# A minibinder for ATP synthase subunit delta

An arginine stands out at this site, a long, positively charged side chain beside a stretch of leucines, isoleucines, valines and methionines. It belongs to our target, ATP synthase subunit delta from Chloroflexota, possibly represented here by just one domain.

The target sequence was: MALGRSGARYAQALFELASQESNYEGWLNELIEVQEVLSNQDFKNLLNHAEVSVEQKHSAVEEAFNDNHQMIKNLVLLLIKNSATDCINDLVENYENLLDIHFGRQRIEVTTAVALDAAQITSMTEVVRQIVDKEVVLDSHVDESIIGGVVIRIGDQLLDGSIKTQLNDMRKAIKSGVI

The 71-residue starting binder was: MSKKSDLSKEEEFLIKFEFFIKISGDDPEIREEILEVFREFVKEINDEKYQKLYEEALEYFKKIQKELKEK

Folding the sequences together gives this model.
């Protein structure tokens, strides 16, 4: 299967096109906008509805993404054609990963119940930079449903749970020699 | 091409400790536990760089504790 339903394959193809126009970050921002729009249930229902014509779907895409780059609009239409709109999250994640590799950046995503202030974000970013000796991107998110904990994503590693639970897991790893 | 972080396990743990230090808030029990596990980690790694970072974390918590007392 060439592109099919693989977010990674769509991301790779788009990244190669972005390199030709030297606009990697601009396209990432637009992809995030697409991701937000495609998360809307009413829009999803429209795009997946068997009784909505291709022409009507194209009009909806043009209206929703009027200010976006034509290549981004073409991507959305291709996802619709391939019944692959559900891969948008995987697509964005893979595109971000390609960016980070290309620019030699370490991405860290932190989700807390209460927003981190700018001073906390700056301090945390600088400490990570000192540890890894490369450019760091710290993405901070808020999810009020998190009860008594934090979610940290470092590359492929996901930490989810209370600080106490995470510390216990770390203590076990130290004692077992995993570290 | 690996999708995993290029970070060593030691670096991942160190980042986790630093984040926990910054977000633990005013809970002295949690701060004490962070320092305890961090100390165990530094002892196992036995590297001067990590020992220095542990000492900085200790000084940071002492500063916060002093500021809370003065309020």
């Amino acid at each position: 299967m060439a592109l099919g339903r693989s977010g990674a394959r769509y991301a790779q193809a788009l990244f190669e096109l972005a390199s030709q126009e030297s606009n990697y970050e601009g396209w990432l921002n637009e992809l995030i906008e697409v991701q937000e729009v495609l998360s809307n249930q009413d829009f999803k229902n429209l795009l997946n509805h068997a009784e909505v014509s291709v022409e009507q779907k194209h009009s909806a895409v043009e209206e929703a993404f009027n200010d976006n780059h034509q290549m981004i609009k073409n991507l959305v239409l291709l996802l619709i054609k391939n019944s692959a709109t559900d891969c948008i999250n995987d697509l964005v994640e893979n595109y971000e990963n390609l960016l980070d590799i290309h620019f030699g950046r370490q991405r860290i995503e932190v989700t807390t119940a209460v927003a981190l202030d700018a001073a906390q974000i700056t301090s945390m970013t600088e400490v990570v930079r000192q540890i890894v000796d490369k450019e760091v991107v710290l993405d901070s998110h808020v999810d009020e449903s998190i009860i008594g904990g934090v979610v940290i994503r470092i590359g492929d590693q996901l930490l989810d749970g209370s600080i106490k639970t995470q510390l216990n897991d770390m203590r076990k790893a130290i004692k077992s020699g995993v570290i | 091409m690996s999708k995993k972080s290029d970070l060593s396990k030691e670096e991942e743990f160190l980042i986790k400790f630093e984040f926990f230090i910054k977000i633990s808030g005013d809970d002295p029990e949690i701060r004490e536990e962070i320092l305890e596990v961090f100390r165990e980690f530094v002892k196992e790694i036995n590297d001067e760089k990590y020992q220095k970072l542990y000492e900085e974390a200790l000084e940071y918590f002492k500063k916060i504790q002093k500021e809370l007392k003065e309020k």

Every structure and outcome here was predicted by a model, and no binding was measured in the laboratory.

To keep our bearings, residues numbered up to 71 are the binder's, and all higher numbers are the target's. At the start, the binder's first helix lay across the target's hydrophobic strands and helices, while its second presented glutamates to that arginine, R171. Each design was made from the best so far, which we will call the reference, and compared with it.

## 1. E10K+I23L+K69E

We began with E10K+I23L+K69E, and the design was superior by the score. Near the end of the first helix, I23 had touched V150 and I163. Leucine, which branches farther from the backbone, kept V150 and traded I163 for M124, while neighbouring K22 gained a hydrogen bond to S123.

K10 only grazed I179, where glutamate had rested against it, and position 69 had no lasting target contact either way. Binder E29 lost its salt bridge to K164. We cannot single out the helpful mutation, and all three entered the reference.

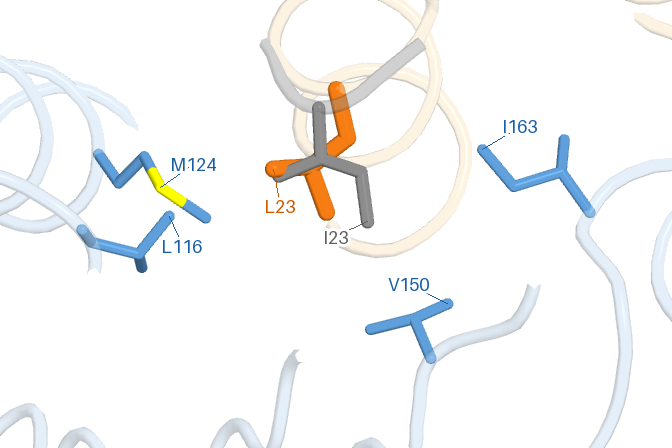
I23L beside L116, M124, V150 and I163, with the old side chain gray, the new one orange and target residues blue. Throughout, dashed lines are the polar contacts of just the one model drawn; the discussion ignores those that don't recur across predictions.

## 2. L14V+F20A+F41E

L14V+F20A+F41E was far inferior by the score, and the model could no longer place the binder with confidence. In the first helix, L14 had covered I131, and F20 had spanned I163, Q166, L167 and M170. From the second, F41 had met I174 and I179. Shrinking two hydrophobic side chains and charging a third probably removed too much nonpolar surface, though their separate costs are unknown.

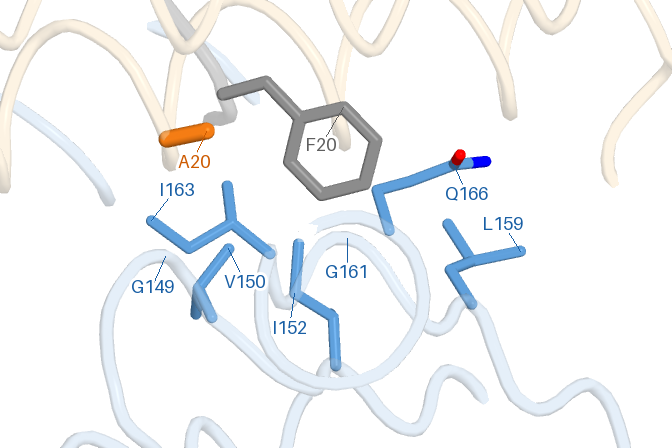
F20A, with nearby target residues including V150, I152, L159, I163 and Q166.

## 3. K4Y+F19L+F20M

With K4Y+F19L+F20M, the score was essentially unchanged, so the reference stayed. F19 had occupied a hydrophobic pocket formed by I108, V110, M124, V128, L138 and I152. The smaller leucine reached only M124, V128 and I152, whereas flexible M20 preserved the contacts of F20.

In the N-terminal loop, K4 had merely brushed D156. Tyrosine instead hydrogen-bonded to N94 and lay against N97, L98 and I101. Gains and losses may have cancelled, or each may have mattered little.

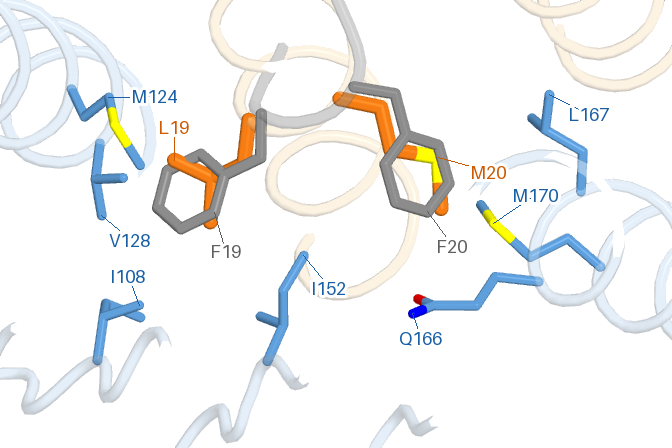
F20M and F19L among I108, M124, V128, I152, Q166, L167 and M170.

## 4. K3W

K3W also came out level by the score and was dropped. Neither lysine nor tryptophan held a lasting target contact from this loop position, so the large ring apparently found nothing to cover. The salt bridge from E29 to K164 returned without evident benefit.

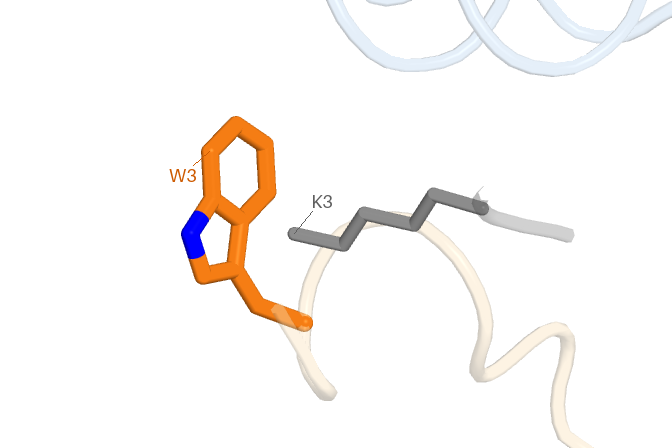
K3W, with the old binder laid onto the new pose and no target residue close enough to draw.

## 5. K3E+E11Q+E33Y

K3E+E11Q+E33Y made no real difference to the score. On the second helix, tyrosine replaced the salt bridge from E33 to K164 with packing against K164 and N168 and hydrogen bonds to N168 and R171, while keeping L167. Q11 still touched I131 and added a hydrogen bond to its backbone. However, the previously free position 3 now put a negative charge near D156. That repulsion and the lost salt bridge may have offset the additions, and we kept the reference.

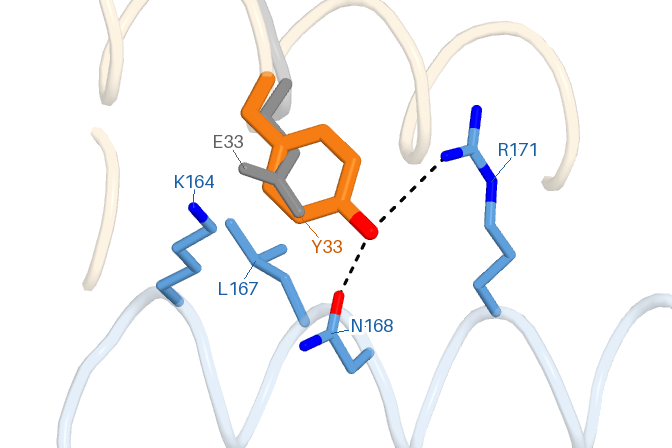
E33Y beside K164, L167, N168 and R171.

## 6. I34L

The single mutation I34L proved inferior by the score. Both isomers touched L167 from the second helix, but elsewhere K9 and E44 lost I179, and L23 lost V150. Perhaps the different branching shifted how the binder's helices sat together, since the local contact offers no explanation. Isoleucine stayed.

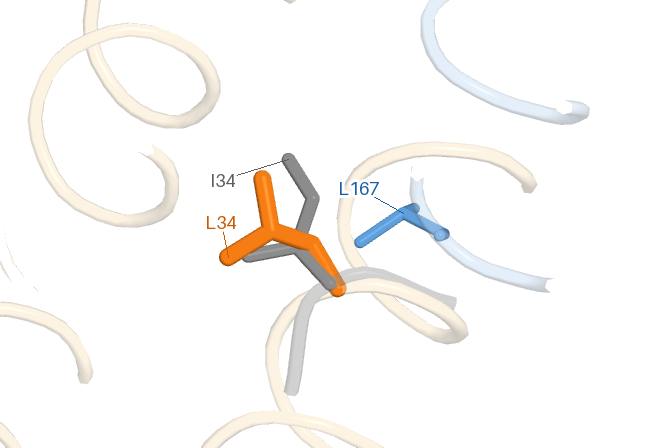
I34L next to L167.

## 7. E12I+I30L

By the score, E12I+I30L was superior. Early in the first helix, E12 had lain against Q157, whereas isoleucine met I154, a nonpolar strand residue chemically better matched to it. On the second helix, I30 had only skimmed I163 and K164, and leucine settled against both. K16 also gained a hydrogen bond to Q166, and F20 reached V150.

Better hydrophobic coverage is a plausible reason, although neither mutation was tested alone. Both joined the reference.

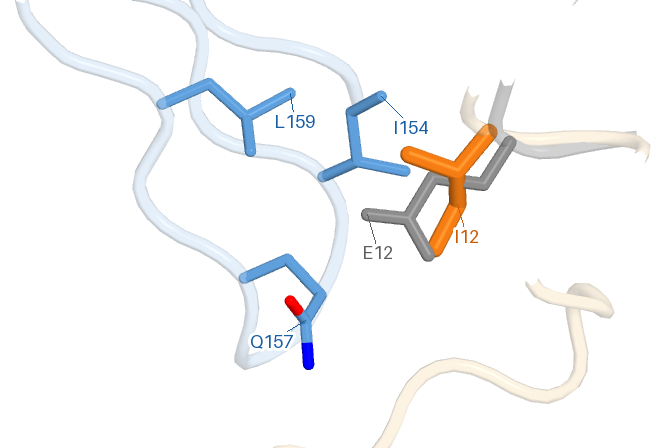
E12I beside I154, Q157 and L159.

## 8. I15L

I15L left the design far inferior by the score and was discarded. From the first helix, I15 had fitted among I108, V128, I131 and I154. Leucine kept three of these partners but lost I108, while E11 slipped off I131, F19 off V110, and F20 off V150.

The two side chains have the same atoms, so this points to shape. Isoleucine's branch close to the backbone probably helped seat the whole helix.

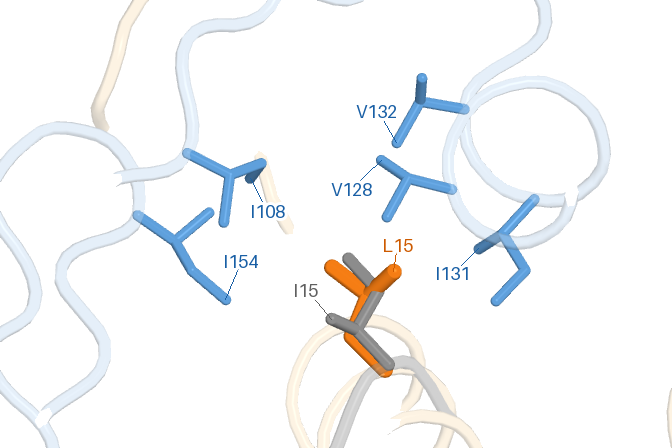
I15L among I108, V128, I131, V132 and I154.

## 9. F19D

F19D was far inferior by the score, with no reliable prediction of where the binder sat. Phenylalanine had filled the pocket between the target's strands and the helix bearing M124 and V128. A short, charged aspartate would leave space empty and give up water without finding a polar partner, which likely explains the result. F19 stayed.

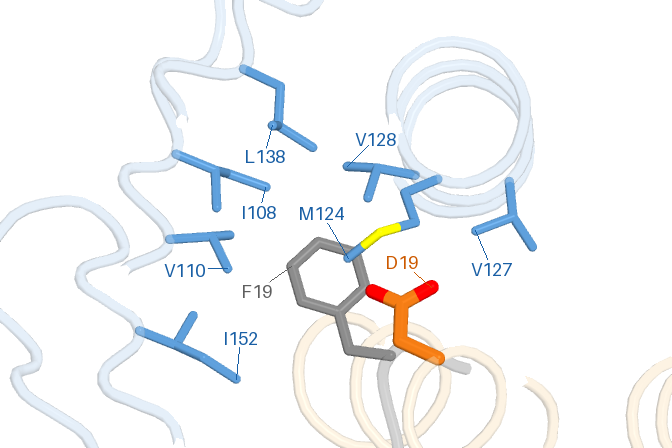
F19D laid onto the earlier design's pose, among I108, V110, M124, V128, L138 and I152.

## 10. K3R+F19L+F20L

The score rated K3R+F19L+F20L inferior, so it was set aside. R3 lost the lysine's faint contacts with N97, G155 and D156. L19 again fell short of I108, V110 and L138, and L20 held I163 and L167 but gave up V150 and Q166. I15 also lost I108, and K16 its hydrogen bond to Q166. Shrinking both neighbouring rings may have loosened the helix, though design 3 cautions against blaming F19L alone.

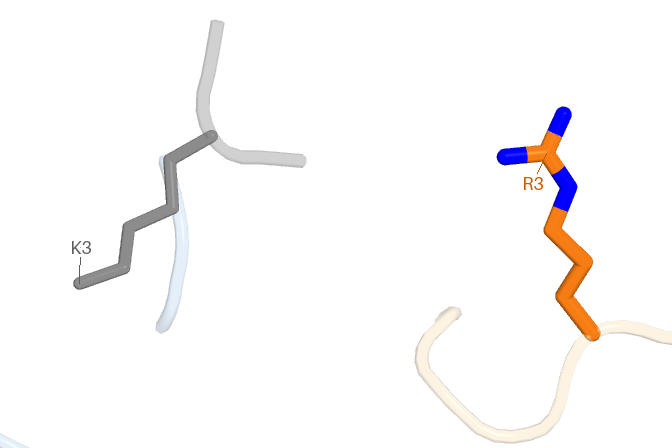
K3R, with the old binder laid onto the new pose and no target residue near enough to show.

## 11. K3P+K4Y+L23Y

For K3P+K4Y+L23Y, the result was far inferior by the score. In the loop, P3 touched I101, and Y4 rested on G155 and D156, away from its position in design 3. L23 had by now been sitting against T112 and V150. Tyrosine kept T112 but exchanged V150 for L116, while F19 lost V128 and F20 lost V150.

The bulkier ring may have displaced the helix end, although proline's constraint on the loop could also have contributed. None of these mutations was kept.

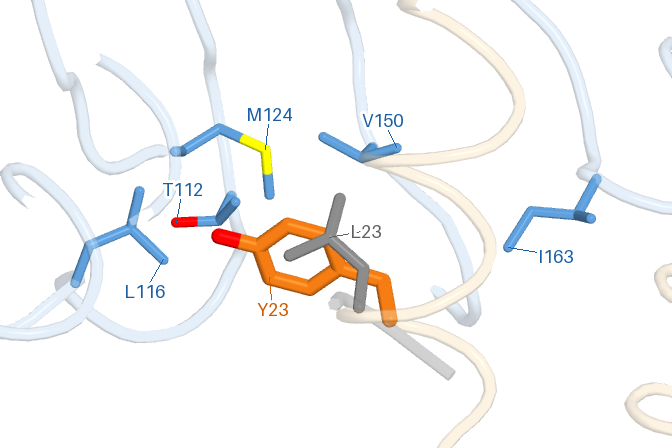
L23Y near T112, L116, M124, V150 and I163.

## 12. K16N

K16N tied with the reference by the score and was not adopted. Midway along the first helix, lysine had lain against L159, Q166 and M170 and hydrogen-bonded to Q166. The shorter, neutral asparagine kept L159 and M170 but lost Q166 altogether. That hydrogen bond was apparently dispensable, or its loss was balanced by removing a charge from largely nonpolar surroundings.

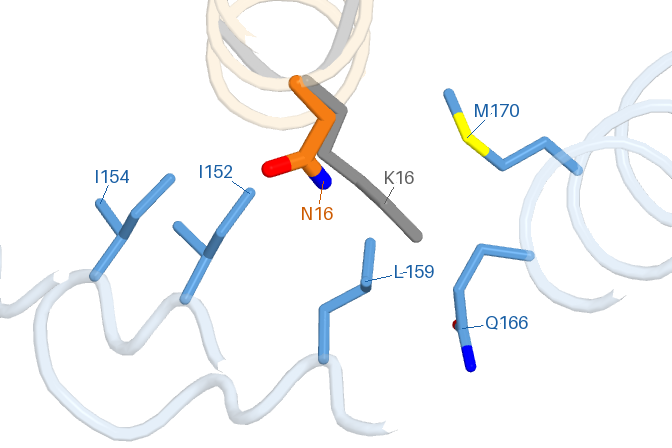
K16N among I152, I154, L159, Q166 and M170.

## 13. K16Q

K16Q was superior by the score and became the reference. Glutamine retained L159, M170 and the hydrogen bond to Q166, though it no longer packed against Q166. With no contact added, the reason must be inferred. Like asparagine it carried no charge, but its extra methylene let it reach the polar partner, and that combination may have been the advantage.

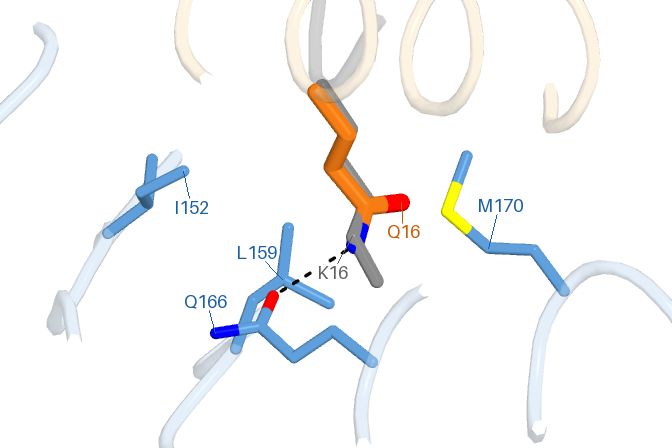
K16Q beside I152, L159, Q166 and M170.

## 14. F19I

F19I left the score about where it was, and phenylalanine was retained. Within the pocket, isoleucine touched only V110 and I152. Elsewhere, E18 gained M124 and new hydrogen bonds linked K22 to Q120 and K49 to Q130, while I12 lost I154 and F20 lost V150. Set beside F19D, this suggests that nonpolar character mattered more here than the ring itself.

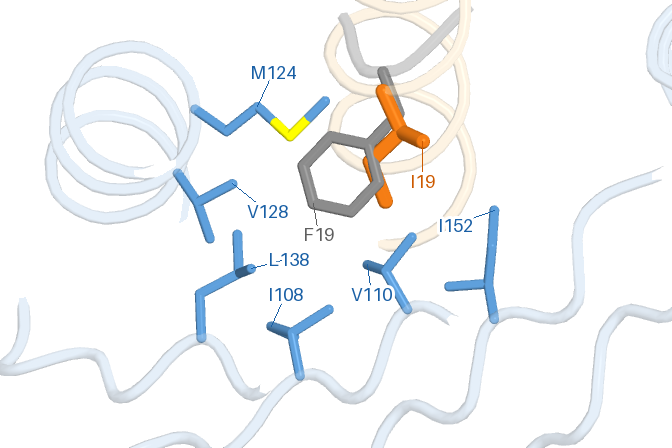
F19I among I108, V110, M124, V128, L138 and I152.

## 15. F19I+F20M+K22G

F19I+F20M+K22G was inferior by the score and was not kept. I19 reached just V110, M124 and I152. M20 held I163 and L167 and gained M170, but lost V150 and Q166. Where K22 had leaned on S123 and M124, glycine hardly met the target.

Glycine also tends to destabilize helices, which makes it a suspect. Still, F19I and F20M had only been tolerated in separate designs, so their pairing could be responsible too.

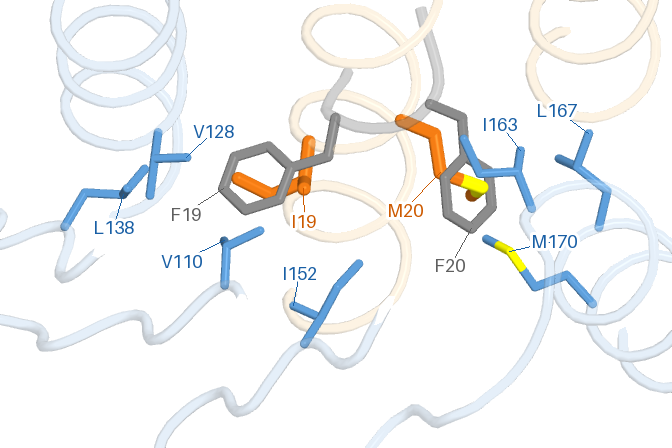
F19I and F20M among V110, V128, L138, I152, I163, L167 and M170.

## What this target wants

The best overall was design 13, carrying E10K+E12I+K16Q+I23L+I30L+K69E. It was far superior to the start by the score, and its interface was predicted with confidence.

Its sequence was: MSKKSDLSKKEIFLIQFEFFIKLSGDDPELREEILEVFREFVKEINDEKYQKLYEEALEYFKKIQKELEEK

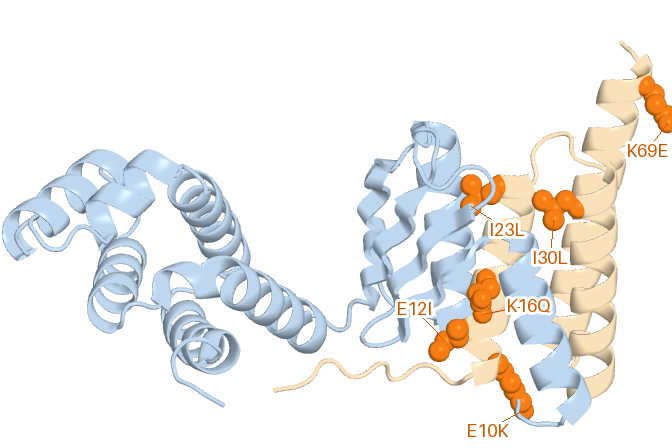
The whole final complex, with the target pale blue, the binder pale orange and side chains that differ from the start as orange spheres.

The predictions favored a hydrophobic first helix with carefully matched shapes. That meant isoleucine at 15 against I108, V128, I131 and I154, a sizeable nonpolar residue at 19 in the adjoining pocket, and phenylalanine at 20 spanning V150 to L167. At 16, they favored a neutral side chain long enough to hydrogen-bond to Q166. I12, L23 and L30 extended the nonpolar face, though each arrived with other mutations.

On the second helix, the predictions preferred isoleucine at 34 against L167. The best design also kept F13 and F41 against I174, and glutamates at 33, 36 and 40 paired with K164 and R171, although none of these was tested alone.

The predictions argued against aspartate at 19 and leucine at 15 or 34. Less certainly, they disfavored shrinking positions 19 and 20 together with other changes, tyrosine at 23 and glycine at 22. No design with a mutated N-terminal loop improved on its reference, even when it added contacts.